The target is RPABC3 from Chlamydomonadales, a subunit shared by DNA-directed RNA polymerases I, II and III. Its binding site is a surface of β-strands, bordered by loops and a short stretch of helix.

Target sequence: MARSQPILFEDVFDVVDKDPDGKKFDSVSRFVCHSDLYEMDLHIDLNTELFPLQRNDKFSLVLAWTLNLDATPGSEKYDAEFPAISGRRTLMDNYDYVMYGKVFKYKDNNMKVEVYISFGGLLMKLAGDPAKLEPIEVDSNVYLLLKKL

Starting minibinder, 94 residues: MSREYRVKIPELPEDDEEKPSGDAIILVRDRETGKAKVYYYKITVENNEARIKESVAELSEEELEKLIELLDESAKDPKKFERVREYLEKILKR

Structure prediction before any mutation:
């Protein structure tokens, strides 16, 4: 069965803290973030020269297995996304910052799951409801897409 | 364009070992031009420090499409990440 969408996880986060243990890198900061809607907790390293972010900012986060919007046939989205000559659209068209990484650890902590992703050494921990995180598989590669709101 | 610098590697709260990993790829989009830029980082570690080589290029639509194709192929077969690396080095040196 062909996949009908590229998105594995989508949420909106608020920045709770920036560099809580002090800044270790000039261009990289560690952020602590929280999503009230899905009660997700996020720790993430980001290049702040490329994606400026401060305490109390809000941003959209997507994890996807492909940037190609070639969805399963049967939607108007399919037609708009596939004129190969006239401007192919990708998922990143709606986002400001994209990283490619690998899910390397999955940890069960009674009623919560923690998913760990490395983007070439920039680290991410996403924790919350197992049902929301279940589509994310260990050893799979993923794209992280961010948009500041 | 390229530059090289050294940084201490950040650690996750639960892991006190540094986790170096060879290649970081960041794609950003210039909203004024609509073109993508790729930031490619080669990361090597010695003595608790990362040596980072940053390379940056603006991508044409064709280059972005090819890069995405190679990344998706690499996701299905990790050995194919060498093709991503080769392609990035090619466009970063043009």
């Amino acid at each position: 069965m062909a996949r009908s969408q590229p998105i594995l996880f989508e949420d909106v986060f608020d920045v709770v803290d920036k560099d809580p243990d002090g800044k270790k890198f000039d261009s990289v900061s560690r952020f602590v973030c929280h999503s009230d809607l899905y009660e997700m907790d996020l720790h993430i390293d980001l290049n702040t020269e490329l994606f400026p972010l401060q305490r109390n900012d809000k941003f959209s986060l997507v994890l996807a297995w492909t940037l190609n919007l070639d969805a399963t046939p049967g939607s108007e989205k399919y037609d708009a996304e596939f004129p190969a000559i006239s401007g192919r659209r990708t998922l990143m068209d709606n986002y400001d910052y994209v990283m490619y990484g690998k899910v390397f650890k999955y940890k069960d902590n009674n009623m919560k799951v923690e998913v760990y992703i490395s983007f070439g050494g920039l680290l991410m921990k996403l924790a919350g409801d197992p049902a929301k995180l279940e589509p994310i598989e260990v050893d799979s590669n993923v794209y992280l897409l961010l948009k500041k709101l | 364009m390229s530059r090289e610098y050294r940084v201490k590697i950040p650690e996750l709260p639960e892991d006190d070992e540094e986790k170096p990993s060879g290649d970081a790829i960041i794609l950003v989009r210039d909203r004024e031009t609509g073109k993508a830029k790729v930031y490619y980082y080669k990361i090597t570690v010695e003595n608790n420090e990362a040596r980072i080589k940053e390379s940056v290029a603006e991508l044409s639509e064709e280059e972005l499409e090819k890069l995405i194709e190679l990344l998706d192929e690499s996701a299905k077969d990790p050995k194919k990440f060498e093709r991503v690396r080769e392609y990035l080095e090619k466009i970063l040196k043009r």

All structures and binding outcomes here are computed predictions, not laboratory measurements.

The binder's second strand initially pairs with the backbone of target Val98 and Tyr100, while its first helix lies against target Met92, Tyr100 and Tyr143. Each variant is built on the reference, meaning the best design so far, and its substitutions carry forward only if it improves on that design. Substituted residues always belong to the binder.

Glu11→Phe/Leu27→Lys/Asp72→Lys alters three regions. Loop residue Glu11 has no steady contact, Leu27 on the second strand packs against target Met92 and pairs with target Val98, and Asp72 on the first helix hydrogen-bonds to target Thr66 and Tyr143. This variant is predicted to show far weaker binding than the reference. No reliable bound arrangement emerges, so contacts cannot explain the loss, though lysine seems a poor neighbor for a nonpolar methionine.

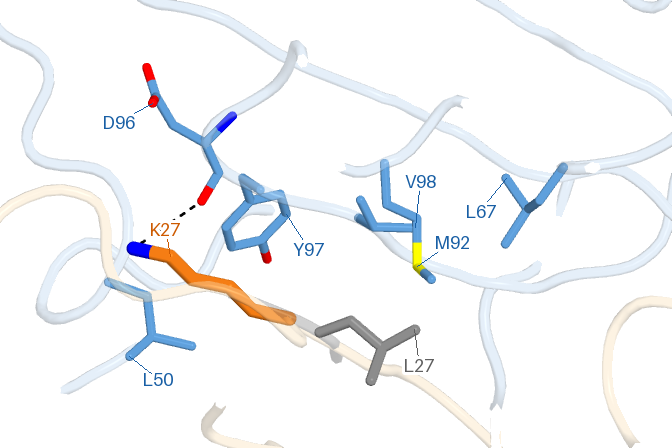
Leu27→Lys is shown with the old side chain in gray, the new one in orange, and target residues including Met92 and Val98 in blue. The close-ups each come from a single predicted structure, whose polar contacts are dashed; the text goes by what most predictions agree on, which may be fewer bonds.

Glu65→Arg/Leu71→Ala changes the first helix, where Glu65 grazes target Arg88 and Leu71 rests against target Tyr100 and Tyr143. The computed verdict is reduced binding. Arg65 finds no steady partner. Ala71 still reaches both tyrosines, but a methyl group probably covers their rings less well.

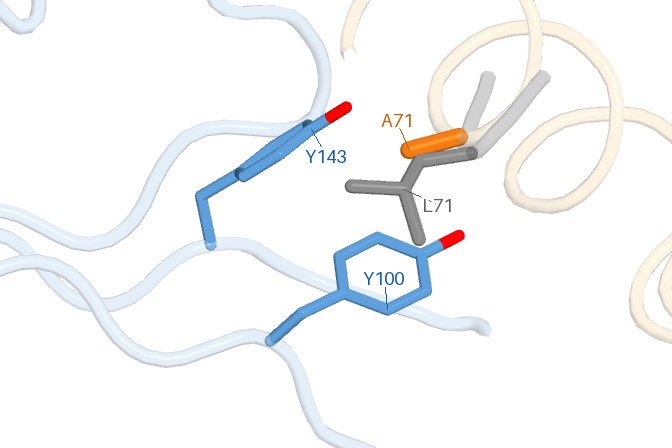
Leu71→Ala is shown beside target Tyr100 and Tyr143.

Lys8→Glu/Leu27→Ala/Tyr39→Pro replaces a free loop lysine, the leucine against target Met92, and a third-strand tyrosine against target Leu50. With these included, the binder is expected to underperform the reference by a wide margin. Glu8 brushes target Lys24 and Pro39 still meets target Leu50, while Ala27 keeps its backbone pairing but loses target Met92. Both the lost packing and proline's poor fit in a strand could contribute.

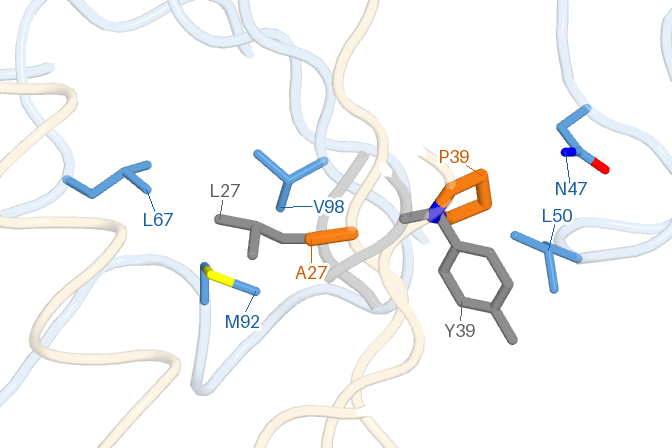
Leu27→Ala/Tyr39→Pro is shown with target Leu50, Met92 and Val98.

Asp23→Glu/Asp72→Glu/Ala75→Lys lengthens three side chains. Asp23 skims target Gly120, Asp72 bonds to target Thr66 and Tyr143, and the backbone of Ala75 bonds to target Tyr100. Computationally, this binder compares unfavorably with the reference. Glu23 stays peripheral, Glu72 keeps both bonds, and Lys75 reaches the backbone of target Trp65 and Asn141. However, binder Leu71 loses its hydrogen bond and binder Ala24 and Ile68 lose packing, suggesting that the longer side chains shift the fit.

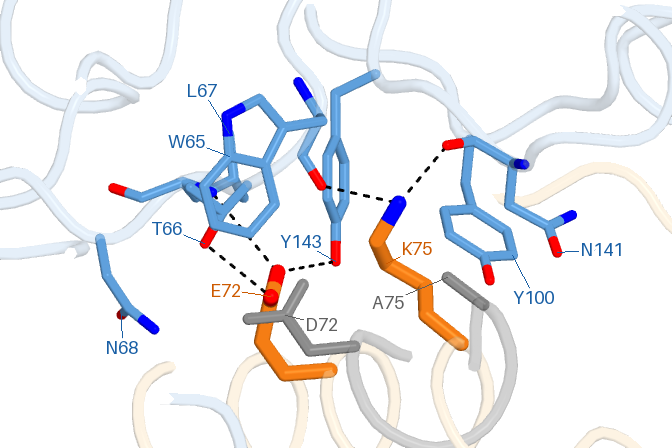
Asp72→Glu/Ala75→Lys is shown among target Trp65, Thr66, Tyr100, Asn141 and Tyr143.

Ile9→Leu/Lys19→Gln/Ala50→Gln changes two loop positions and one on the fourth strand, none in steady contact with the target. The variant is predicted to bind more strongly and becomes the reference. Leu9 remains free, while Gln19 and Gln50 only graze target Gly121 and Phe25, respectively. The benefit may be indirect, since binder Gly22 gains a backbone hydrogen bond with target Gly120 and binder Val7 now meets target Lys24.

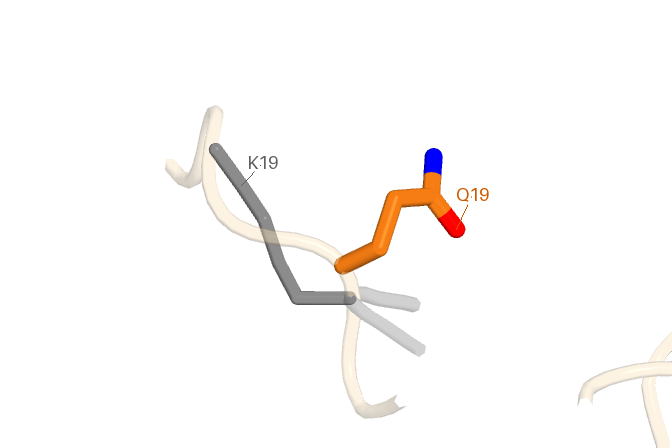
Lys19→Gln is shown with no target residue near enough to draw.

Ile26→His/Ala75→Glu replaces a second-strand isoleucine lying on target Tyr97 and Met99, and an alanine touching target Tyr100 and Asn141. The predicted verdict is sharply reduced binding. His26 keeps both neighbors and hydrogen-bonds to target Tyr97, but binder positions 22 and 75 lose their backbone bonds. A polar ring may suit this hydrophobic patch poorly, although the glutamate could also be responsible.

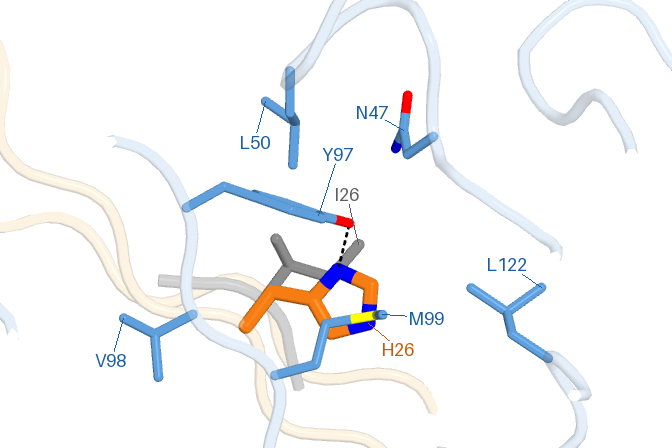
Ile26→His is shown with target Leu50, Tyr97 and Met99.

Gly22→Gln/Ile26→Phe/Gln50→Ile alters that same isoleucine, the glycine paired with target Gly120, and the glutamine near target Phe25. With these substitutions, the binder is expected to fall far behind the reference. Phe26 additionally reaches target Leu50 and Leu122 and Ile50 stays marginal, but Gln22 loses the backbone pairing. Added bulk plausibly keeps the strand from seating, even as it touches more residues.

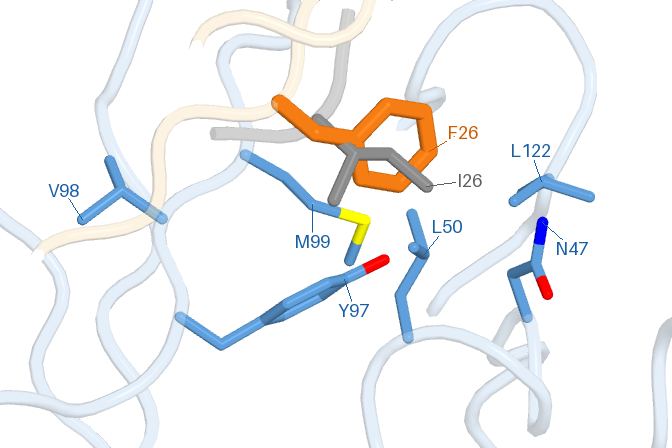
Ile26→Phe is shown among target Leu50, Tyr97, Met99 and Leu122.

Arg29→Ala/Arg31→Ile replaces two arginines near the end of the second strand, which form salt bridges with target Asp93 and Asp96, respectively. In the computation, this binder binds less favorably than the reference. Ala29 makes only glancing contacts and Ile31 no steady ones. Losing both bridges probably outweighs any relief of repulsion between binder Arg31 and target Lys147.

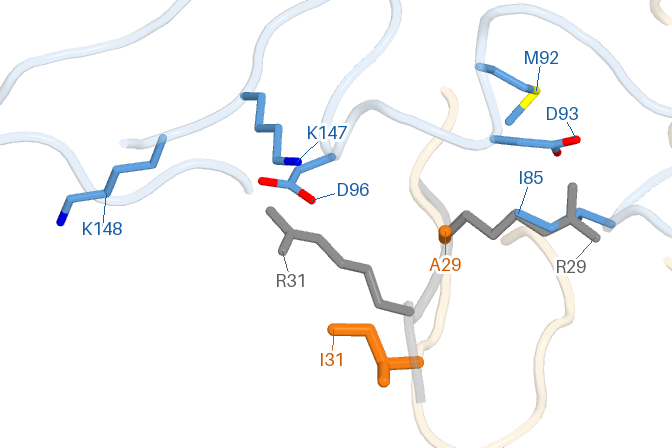
Arg29→Ala/Arg31→Ile is shown near target Asp93, Asp96 and Lys147.

Tyr5→Ile/Ile26→Leu changes a first-strand tyrosine against target Phe25 and the isoleucine on target Tyr97 and Met99. The variant is predicted to show weaker binding. Ile5 merely brushes target Ser27. Leu26 adds target Leu50 to its contacts, yet binder Gly22 loses its pairing. The missing ring or leucine's different branching could be the cause.

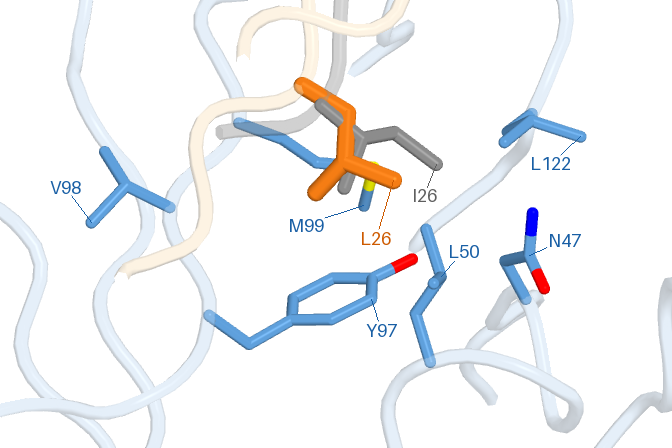
Ile26→Leu is shown beside target Leu50, Tyr97 and Met99.

Glu18→Asn/Leu71→Phe replaces a loop glutamate resting on target Phe104 and the leucine against target Tyr100 and Tyr143. The modelled verdict is greatly reduced binding. Asn18 hardly reaches its partner. Phe71 retains both tyrosines, but backbone hydrogen bonds disappear at binder positions 22, 25 and 71. Together with the alanine variant, this suggests that position 71 suits a medium-sized side chain.

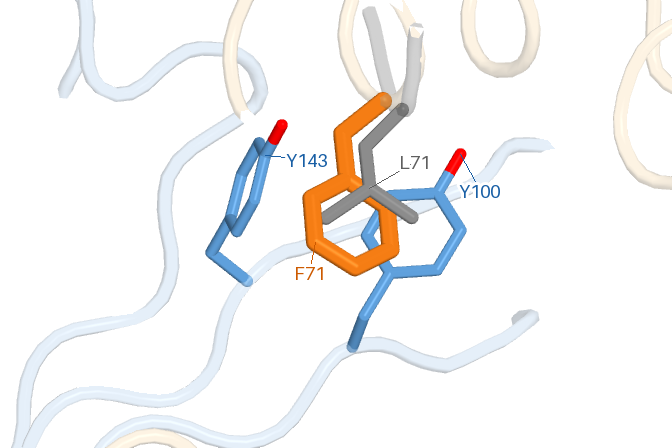
Leu71→Phe is shown with target Tyr100 and Tyr143.

Tyr5→Phe/Asp72→Tyr alters the tyrosine on target Phe25 and the aspartate bonded to target Thr66 and Tyr143. As long as both are included, the binder is predicted to underperform the reference. Phe5 only skims target Ser27, while Tyr72 turns to target Asp79 and Phe82. These new partners may not make up for the original hydrogen bonds.

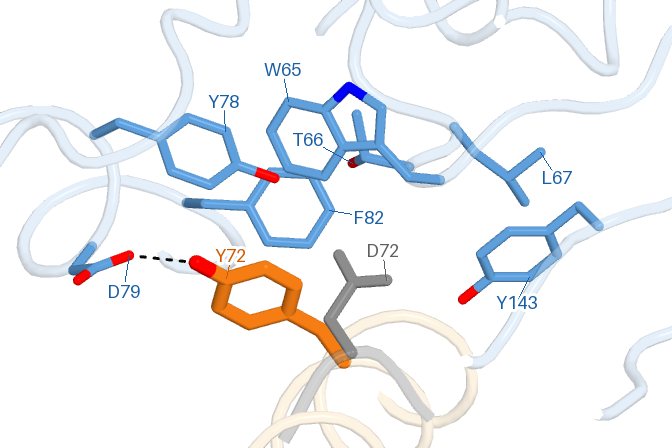
Asp72→Tyr is shown among target Thr66, Asp79, Phe82 and Tyr143.

Ile26→Leu/Leu27→Ser/Arg31→Ser changes the strand residues covering target Tyr97, Met99 and Met92, plus the arginine bridging to target Asp96. Computationally, this binder compares very unfavorably with the reference. Leu26 shifts from target Met99 toward target Asn47 and Leu50, Ser27 keeps only its backbone pairing, and Ser31 has no steady partner. Every replacement of Leu27 so far accompanies a large loss, implicating its packing without isolating it.

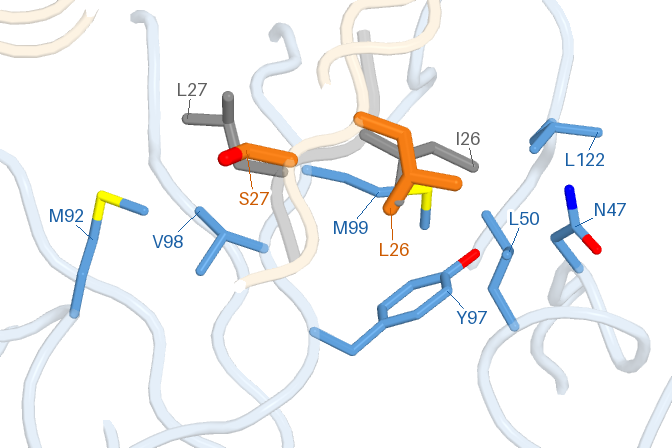
Ile26→Leu/Leu27→Ser is shown with target Leu50, Met92, Tyr97 and Met99.

Asp16→Ser/Pro20→Gln lies in the loop between the first two strands, where Asp16 has no steady contact and Pro20 grazes target Gly121. The variant is expected to bind more strongly and becomes the reference. Ser16 settles against target Phe104, while Gln20 lightly touches target Gly121 and Leu123. Removing a charge and a rigid proline may help the loop lie along this nonpolar surface.

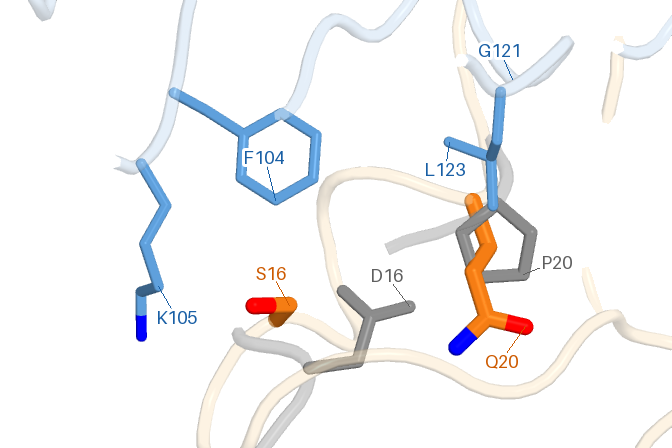
Asp16→Ser/Pro20→Gln is shown near target Phe104, Lys105, Gly121 and Leu123, with the old binder laid onto the new pose.

Tyr5→Phe/Glu11→Pro replaces a free loop glutamate and a tyrosine that now hydrogen-bonds to target Ser27 and touches target Val28. The computed verdict is improved binding, so both carry forward. Phe5 rests on target Ser27 and Pro11 grazes target Leu123. Nearby, the backbone of binder Pro10 bonds to target Arg30, and binder Leu12 packs against target Arg30 and Tyr116. Proline may steady a useful loop shape, though neither substitution is tested alone.

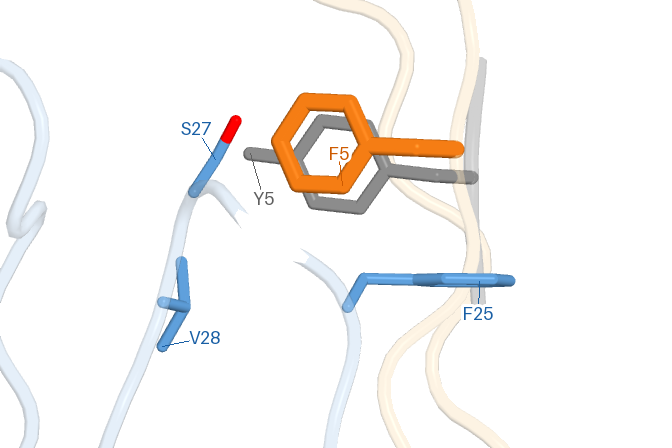
Tyr5→Phe is shown beside target Phe25, Ser27 and Val28.

Leu9→Ile/Asp72→Glu/Ala75→Arg changes a leucine now against target Arg30 and Asp45, the aspartate bonded to target Thr66 and Tyr143, and the alanine at target Tyr100 and Asn141. With these included, the binder is predicted to track the reference closely, so the reference stays. Ile9 meets target Ser29 and Arg30, Glu72 keeps both partners, and Arg75 adds target Trp65. Losing the salt bridge of binder Arg29 and the backbone bond of binder Leu71 may cancel these gains.

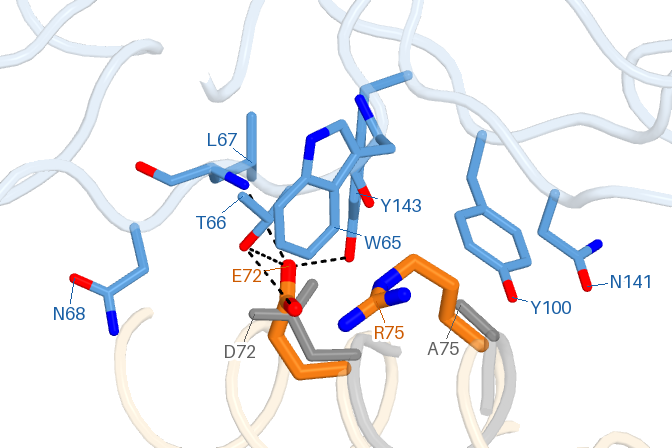
Asp72→Glu/Ala75→Arg is shown among target Trp65, Thr66, Tyr100, Asn141 and Tyr143.

The best design overall carries Tyr5→Phe/Ile9→Leu/Glu11→Pro/Asp16→Ser/Lys19→Gln/Pro20→Gln/Ala50→Gln. It is predicted to bind far better than the starting design, with a confidently modelled interface.

Final sequence: MSREFRVKLPPLPEDSEEQQSGDAIILVRDRETGKAKVYYYKITVENNEQRIKESVAELSEEELEKLIELLDESAKDPKKFERVREYLEKILKR

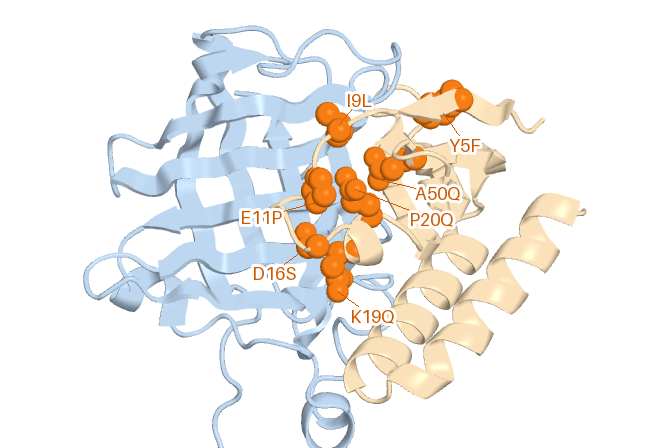
The final complex is shown with the target in pale blue, the binder in pale orange, and side chains that differ from the start as orange spheres.

For this target, the predictions favor a preserved core with an adjusted rim, although grouped substitutions make each position's preference an inference. The binder's second strand pairs with target Gly120 and Val98, and does best with glycine at 22, isoleucine at 26 against target Tyr97 and Met99, and leucine at 27 against target Met92. The first helix favors leucine at 71 against target Tyr100 and Tyr143, and an acidic residue at 72 bonding to target Thr66 and Tyr143. Alanine suffices at 75, and arginines at 29 and 31 suit target Asp93 and Asp96.

The predicted gains come with neutral side chains at the rim, mostly in the binder's long loop, including Pro11 and Ser16. That loop ends up lying across target Arg30, Phe104, Tyr116 and Leu123. The predictions disfavor polar or resized side chains at binder positions 26, 27 and 71, proline in the third strand, and extra contacts made at the expense of backbone hydrogen bonds or salt bridges.